The target is a bacterial DUF559 domain-containing protein, and the sequence used here may be just one domain of it. The site is a patch of strand and neighbouring loops, with a helix at its edge, where positively charged side chains lie beside hydrophobic ones.

Target sequence: MGIGVARKFRQTSTIPEVKLWQYLRNRRFMWLKFRRQFLVGPYVVDFVCLSHKLVIELDGGQHADQLDYDNQRTEYLENLGFRVLRFWNTDVFSQFDALLEQIRQYIDI

The starting design is a minibinder of 76 residues: MSREEMVRDMQKILDFGSEFLRSKGYEPIPNSVHDPSVKGNIYDFIIEAKDKDGNEVDVPQRAYKKPDGTFDIELR

Predicted structure:
Amino acid sequence: MGIGVARKFRQTSTIPEVKLWQYLRNRRFMWLKFRRQFLVGPYVVDFVCLSHKLVIELDGGQHADQLDYDNQRTEYLENLGFRVLRFWNTDVFSQFDALLEQIRQYIDI
Amino acid sequence: MSREEMVRDMQKILDFGSEFLRSKGYEPIPNSVHDPSVKGNIYDFIIEAKDKDGNEVDVPQRAYKKPDGTFDIELR
């Protein structure tokens, strides 16, 4: 069996990003369209719902230089009217239902 | 690939991909590039556009990065 004809492309997304995407894709969450790896100016955001101007970011860790970058990124996005929700990668595995409820509550308001 | 390189390539892909879609009769929606997947010099991505009937659609595309930094585009 040759596998060269139906070649799969490798995604660069992290495992927690892949998990969350399974719940957001195809309007599965609140009938809203989420997009992943979406370009906004000089930044690529993990997930966005354009109709509600909501960006969702998953974070794997904190460093001092990473904090300055995250603040600049958040300010840029907020100046464009986006609201930014940040979760730890570990929240996707250990607090997933709470994570989804936070997103839902944010959108319902 | 670095974060900065991905952003630069996505900005170029938006430009080349939008022009390609115009040549195919679409009206690309500005700043709509998303969902990149990269392997070597091949980028799979989506640009949103209006088709000839005015419907907004996600248009999957493939870009081949050339040594001069430009891209050849095709529908996928």

All structures and outcomes here are computed predictions, and none has been tested in the laboratory.

At the start, the binder's first helix rests on target Leu39, Pro42 and Val44, while a binder loop runs along the target strand from Arg35 to Leu39. Each trial makes one change to the baseline, meaning the best design so far.

The first trial changes aspartate 58 to leucine in the binder's third strand, where the aspartate forms a salt bridge with target Lys33. Would this hurt the binder's grip?

Prediction: Yes, it would weaken binding greatly, and the baseline stays. The variant cannot be placed on the target with confidence, so its contacts are unknown. Leucine has no charge to offer the lysine, which may explain the loss.

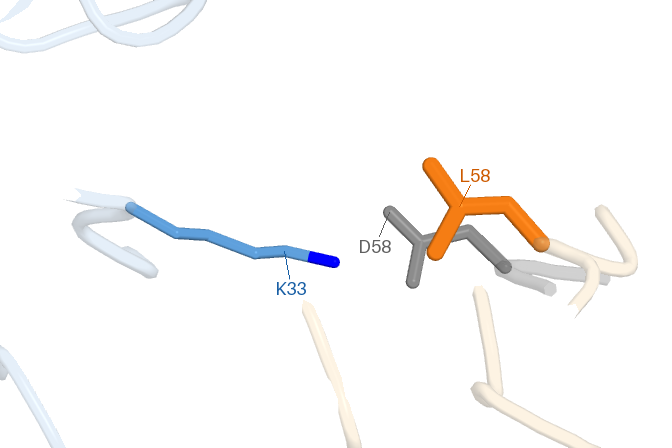
Aspartate 58 to leucine near target Lys33, overlaid on the baseline pose, with the old side chain gray, the new one orange and the target blue. Throughout, dashed lines are the polar contacts of just the one model drawn; a bond that most other predictions lack is treated as absent in the text.

Binder Val7, in the first helix, rests against target Pro42. Would changing valine 7 to methionine disrupt binding?

Prediction: Yes, binding is badly disrupted, and valine is retained. No reliable arrangement of the complex emerges. Perhaps the longer side chain does not fit the space that valine occupies.

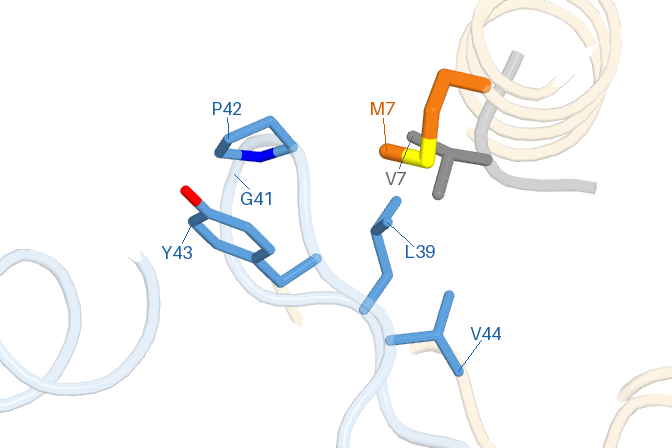
Valine 7 to methionine, overlaid on the baseline pose, with target Leu39, Pro42 and Val44.

Changing valine 7 to isoleucine keeps a branched side chain at that same contact with target Pro42 and adds a single carbon. Does it improve recognition of the target?

Prediction: No, recognition worsens, and the change is dropped. The binder's placement is again uncertain. That so small an addition carries a cost suggests there is little spare room here.

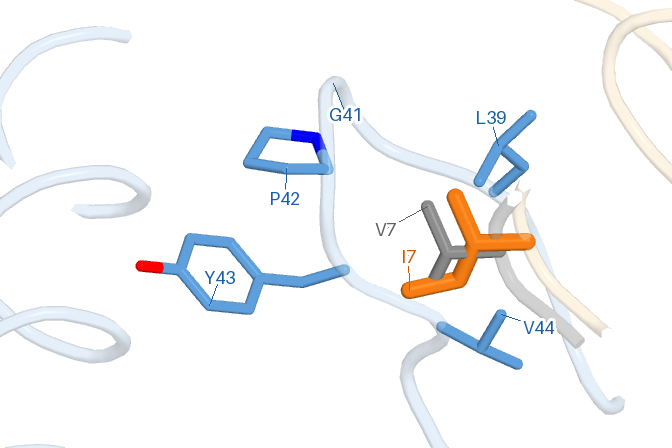
Valine 7 to isoleucine beside target Gly41, Pro42 and Tyr43.

In the binder's first strand, Lys39 sits close to another positive residue, target Arg7. Does changing lysine 39 to glutamate improve, impair or maintain binding?

Prediction: It likely improves binding, and Glu39 joins the baseline. The glutamate lies against target Phe9. The gain may come from relieving repulsion between like charges, from the new packing, or from both.

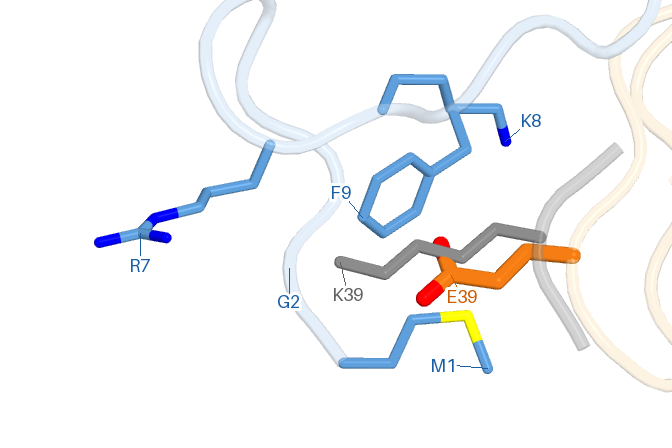
Lysine 39 to glutamate with target Arg7, Lys8 and Phe9.

Met6, in the binder's first helix, touches target Thr12. What does changing methionine 6 to tyrosine mean for target engagement?

Prediction: Probably stronger engagement, so Tyr6 is carried forward. It contacts target Phe9 and Val44 and forms a hydrogen bond with target Gln37. Nearby, binder Pro36 gains a backbone hydrogen bond to target Arg36, while binder Asp35 loses its backbone pairing with target Gln37. A ring tipped with a hydroxyl plausibly suits this partly hydrophobic, partly polar spot.

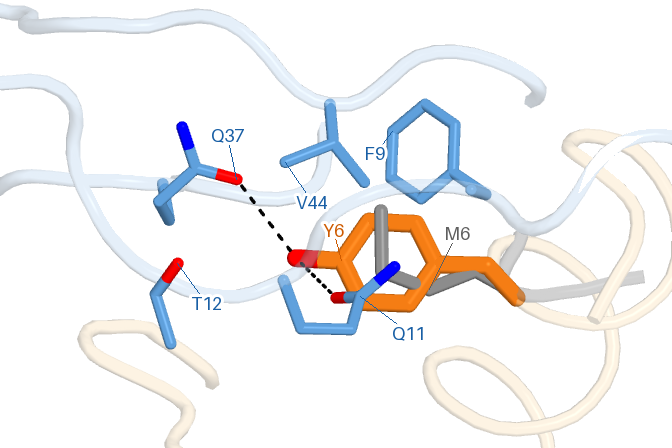
Methionine 6 to tyrosine among target Phe9, Thr12, Gln37 and Val44.

Binder Pro30 lies in a loop and makes no lasting contact with the target. Is changing proline 30 to tyrosine tolerated without loss of affinity?

Prediction: Yes, and affinity even improves, so Tyr30 enters the baseline. The tyrosine reaches target Leu50. Binder Leu14 now meets target Leu39, and binder Ser32 touches target Phe38 and hydrogen bonds to the backbone of target Leu39. The benefit could reflect both the added hydrophobic contact and a loop that settles differently without the rigid proline.

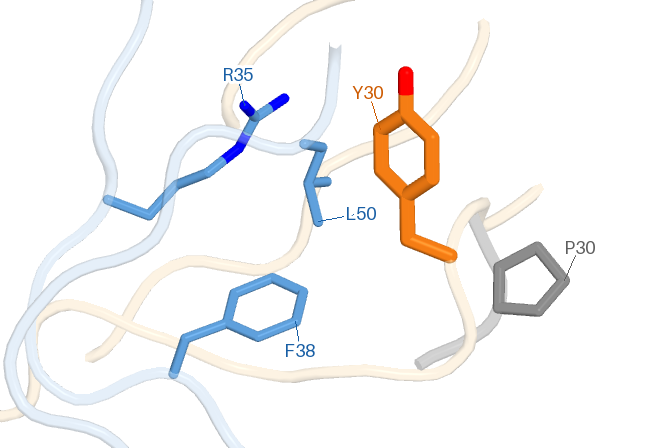
Proline 30 to tyrosine with target Arg35, Phe38 and Leu50.

In the first helix, binder Gln11 leans on target Leu39 and hydrogen bonds to the backbone of target Gly41. Would changing glutamine 11 to isoleucine hurt the binder's grip?

Prediction: No, binding should hold roughly steady, and the baseline keeps glutamine. Isoleucine preserves the contact with target Leu39 but gives up the hydrogen bond. Either that bond contributes little, or the more hydrophobic side chain makes up for it.

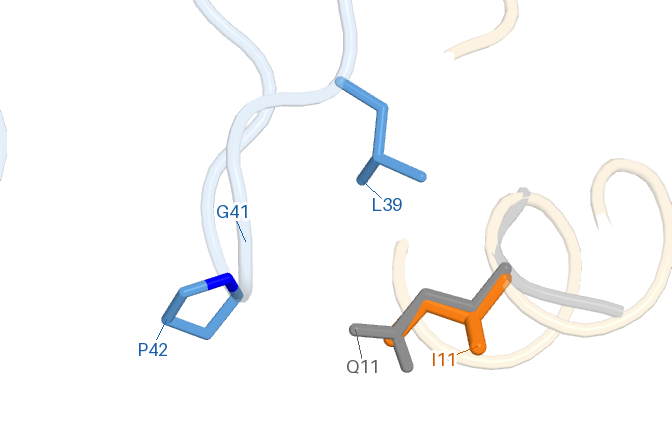
Glutamine 11 to isoleucine next to target Leu39, Gly41 and Pro42.

Glu48, in the binder's second strand, forms salt bridges with target Lys33 and Arg35 in the baseline. Would changing glutamate 48 to alanine disrupt binding?

Prediction: Yes, binding suffers, and glutamate stays. Alanine only grazes target Arg35. Binder Glu56 and Asp58 pair with that arginine instead, and binder Asp35 regains its backbone bond with target Gln37. However, binder Arg3 leaves target Tyr69, and binder Tyr6 loses hold of target Gln37 and Val44. The substitute salt bridges apparently do not make up for what is lost.

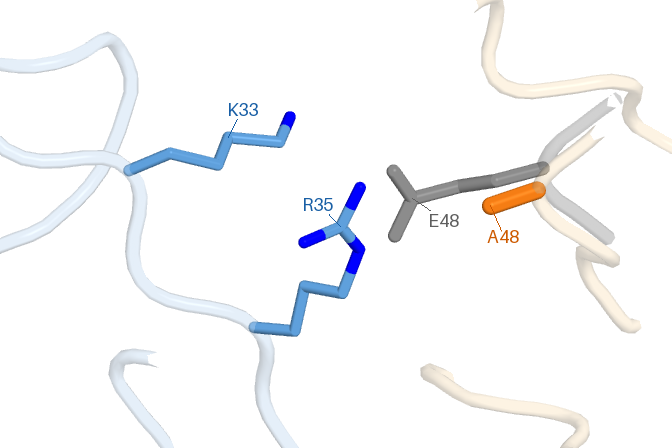
Glutamate 48 to alanine facing target Lys33 and Arg35.

The binder's loop residue Tyr30 rests on target Leu50. Does changing tyrosine 30 to aspartate improve recognition?

Prediction: No, recognition worsens sharply, and tyrosine is kept. Aspartate still touches target Leu50, but binder Asp35 loses its salt bridge and packing with target Arg36, gaining a hydrogen bond to that residue's backbone. A charged group is probably a poor partner for leucine, and the disturbance further along the loop may add to the cost.

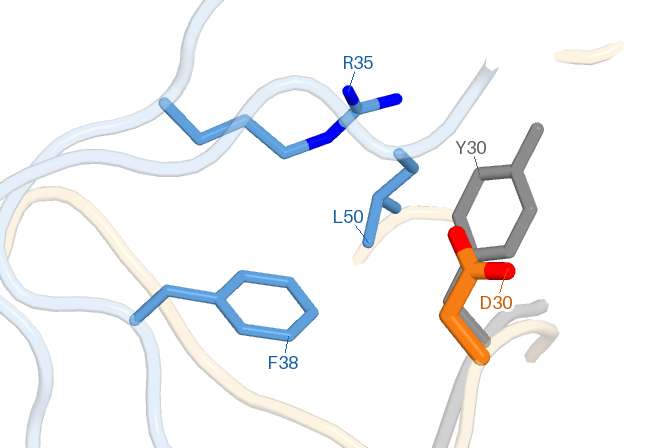
Tyrosine 30 to aspartate near target Arg35, Phe38 and Leu50.

In the same loop, binder His34 lies against target Arg35 and Phe38. Does changing histidine 34 to leucine improve, impair or maintain binding?

Prediction: It likely impairs binding severely, so the baseline stands. Leucine touches target Arg35 but not Phe38. Binder Val33 and Met10 both lose their packing against target Leu39, and Met10 also parts from target Val44. The flat, polar histidine ring may help seat the loop and its hydrophobic neighbours.

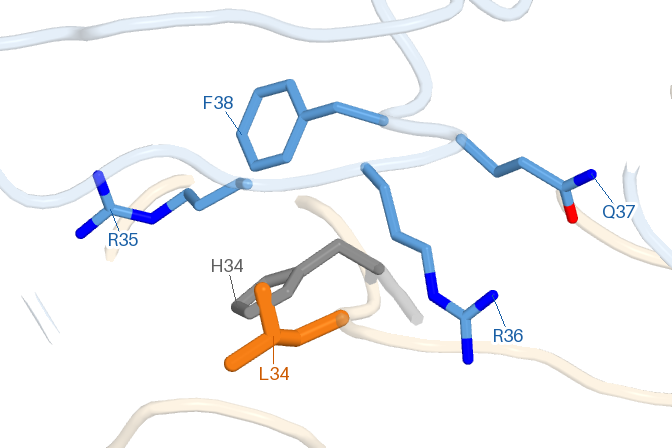
Histidine 34 to leucine along target Arg35, Arg36, Gln37 and Phe38.

Changing valine 7 to tryptophan puts a large aromatic group where the binder's first helix meets target Pro42. What is the consequence for engagement?

Prediction: Probably much weaker engagement, and valine remains. Tryptophan contacts target Val44 instead. Binder Arg3 loses target Tyr69, while binder Met10 and Gln11 lose their packing with target Leu39. The bulk seems to displace the helix, which fits the results for methionine and isoleucine, both also larger than valine.

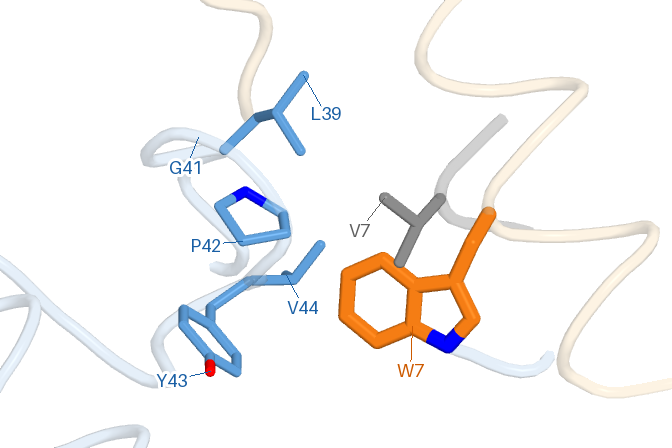
Valine 7 to tryptophan with target Leu39, Pro42 and Val44.

On the same helix, binder Tyr6 contacts target Phe9 and Val44 and hydrogen bonds to target Gln37. Is changing tyrosine 6 to alanine tolerated without loss of affinity?

Prediction: No, affinity falls, and tyrosine stays. Alanine merely brushes target Val5. Binder Asp35 recovers its backbone bond with target Gln37, but binder Leu14, Pro36 and Val38 lose contacts with target Leu39, Arg36 and Gln11, respectively. A methyl group is presumably too short to reach the tyrosine's partners.

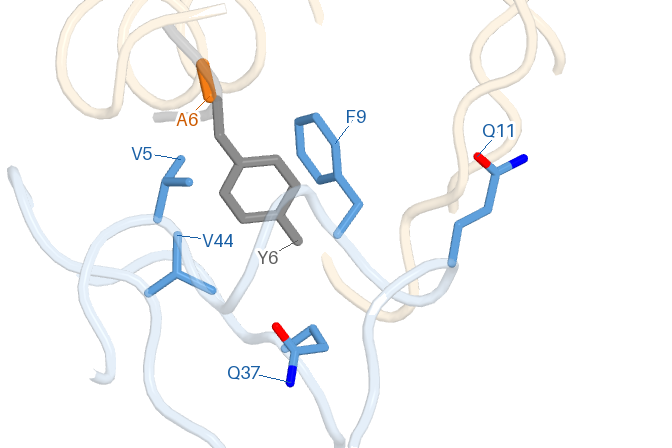
Tyrosine 6 to alanine among target Val5, Phe9, Gln37 and Val44.

In the binder's third strand, Asp58 still pairs with target Lys33. Would changing aspartate 58 to tyrosine hurt the binder's grip?

Prediction: Yes, it would weaken binding greatly, and the change is set aside. Tyrosine hardly reaches target Lys33, and binder Glu48 loses its own salt bridge to that lysine. Taken with the leucine trial, this points to a need for negative charge at position 58.

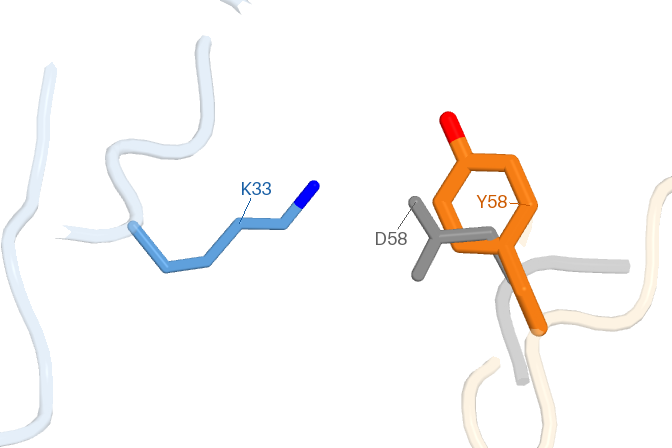
Aspartate 58 to tyrosine beside target Lys33.

Binder Gln11 contacts target Leu39 and the backbone of target Gly41 from the first helix. Would changing glutamine 11 to methionine disrupt binding?

Prediction: No, binding looks largely undisturbed, though the change is not adopted. Methionine keeps only the packing against target Leu39. Binder Tyr6 loses its hydrogen bond to target Gln37, and binder Met10 slips off target Val44. As with isoleucine, covering the target's leucine seems to be enough here.

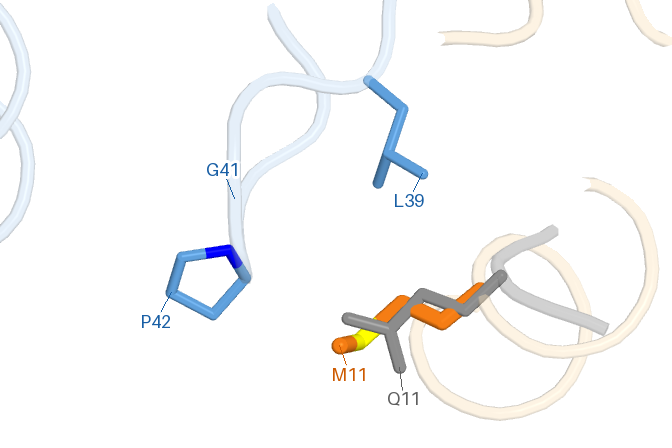
Glutamine 11 to methionine with target Leu39, Gly41 and Pro42.

Changing histidine 34 to isoleucine places a branched side chain in the binder loop, where the ring meets target Arg35 and Phe38. Does it improve recognition?

Prediction: No, recognition is far worse, and histidine is retained. Isoleucine touches both target residues, so those contacts alone do not explain the drop. As with leucine, binder Val33 loses its packing with target Leu39, hinting that histidine's shape or polarity supports the loop.

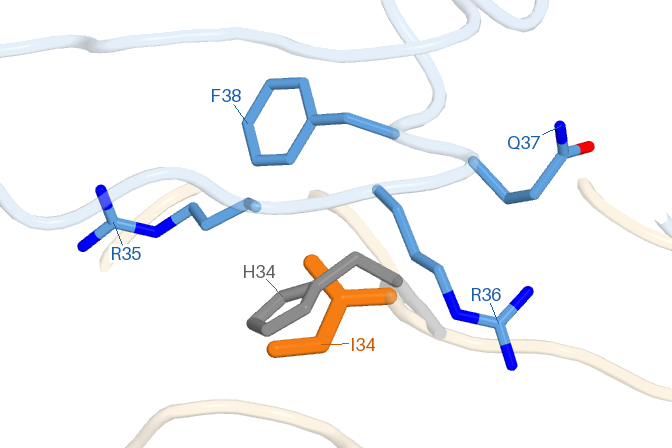
Histidine 34 to isoleucine beside the target strand from Arg35 to Phe38.

The binder's loop residue Asp35 holds target Arg36 through backbone hydrogen bonding, packing and a salt bridge. Does changing aspartate 35 to arginine improve, impair or maintain binding?

Prediction: It likely impairs binding heavily, and aspartate stays. The backbone bond and packing survive, but the salt bridge is gone. Binder Met10 and Val38 also lose touch with target Val44 and Gln11, respectively. Turning an attraction into a repulsion is the probable cause.

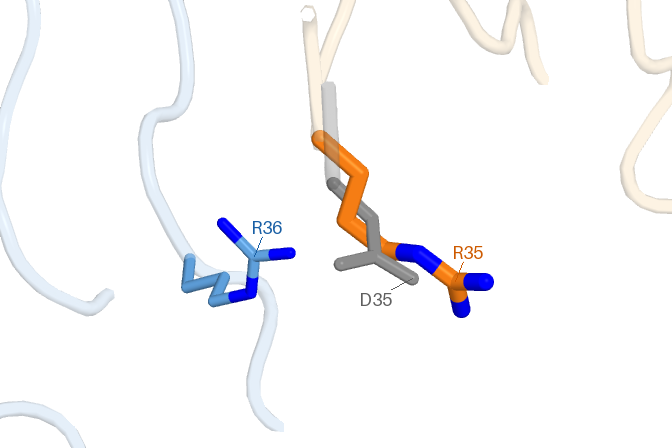
Aspartate 35 to arginine next to target Arg36.

Ser2, in a loop at the start of the binder, makes only a glancing contact with target Phe9. What follows for engagement from changing serine 2 to glutamate?

Prediction: Probably little change, so the baseline keeps serine. Glutamate rests against target Lys8 without forming a salt bridge, and binder Met10 loses contact with target Val44. The chain end may be too mobile for the new contact to matter much.

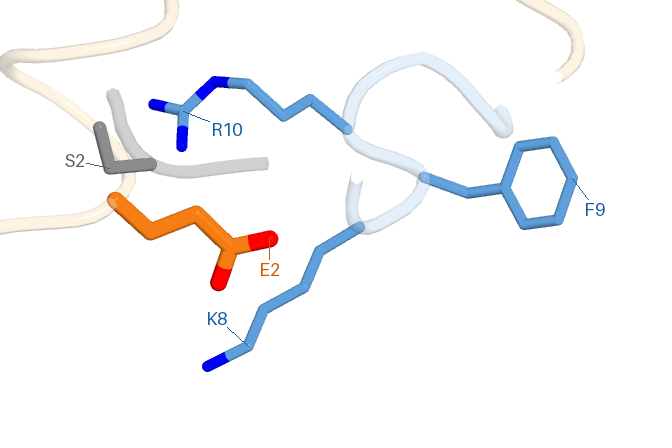
Serine 2 to glutamate near target Lys8, Phe9 and Arg10.

Changing tyrosine 6 to lysine in the binder's first helix replaces the side chain that meets target Phe9, Val44 and Gln37. Is this tolerated without loss of affinity?

Prediction: Yes, affinity is about the same, and the baseline keeps tyrosine. Lysine hydrogen bonds to target Gln37 but lacks the ring's packing, and binder Val38 loses target Gln11. Since tyrosine and lysine fare better than methionine and alanine, length with a polar tip may matter more than aromaticity. The bond itself may be dispensable, as it disappears at no evident cost with methionine at binder position 11.

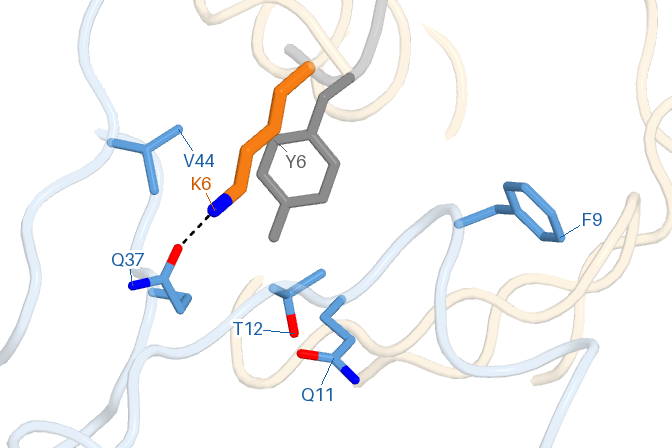
Tyrosine 6 to lysine with target Phe9, Gln37 and Val44.

The best design overall combines lysine 39 to glutamate, methionine 6 to tyrosine and proline 30 to tyrosine. It is predicted to bind far better than the starting design, and its interface is modelled with confidence.

Final sequence: MSREEYVRDMQKILDFGSEFLRSKGYEPIYNSVHDPSVEGNIYDFIIEAKDKDGNEVDVPQRAYKKPDGTFDIELR

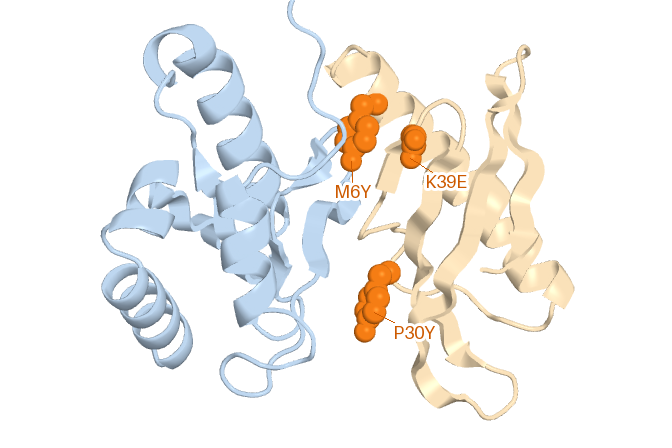
The whole final complex, with the target pale blue, the binder pale orange and the side chains that differ from the start as orange spheres.

Against this target, the predictions favor a binder that answers positive charge with acidic side chains: Asp35 for target Arg36, Glu48 for target Lys33 and Arg35, and Asp58 for target Lys33. They also prefer glutamate to lysine at binder position 39, near target Arg7 and Phe9. In the binder loop that pairs with the target's strand, they favor histidine at 34 against target Arg35 and Phe38, and tyrosine at 30 against target Leu50.

On the binder's first helix, the predictions favor a compact valine at 7 against target Pro42, and a long, polar-tipped residue at 6 that reaches target Gln37. Binder Met10, Leu14 and Val33 cover target Leu39, though they are not themselves varied. Binder position 11 accepts glutamine, isoleucine or methionine, and position 2 accepts serine or glutamate. The changes to avoid, as predicted, are removing or reversing the binder's salt-bridging charges, enlarging Val7, shrinking Tyr6 to alanine, swapping His34 for an aliphatic residue, and setting an aspartate against target Leu50.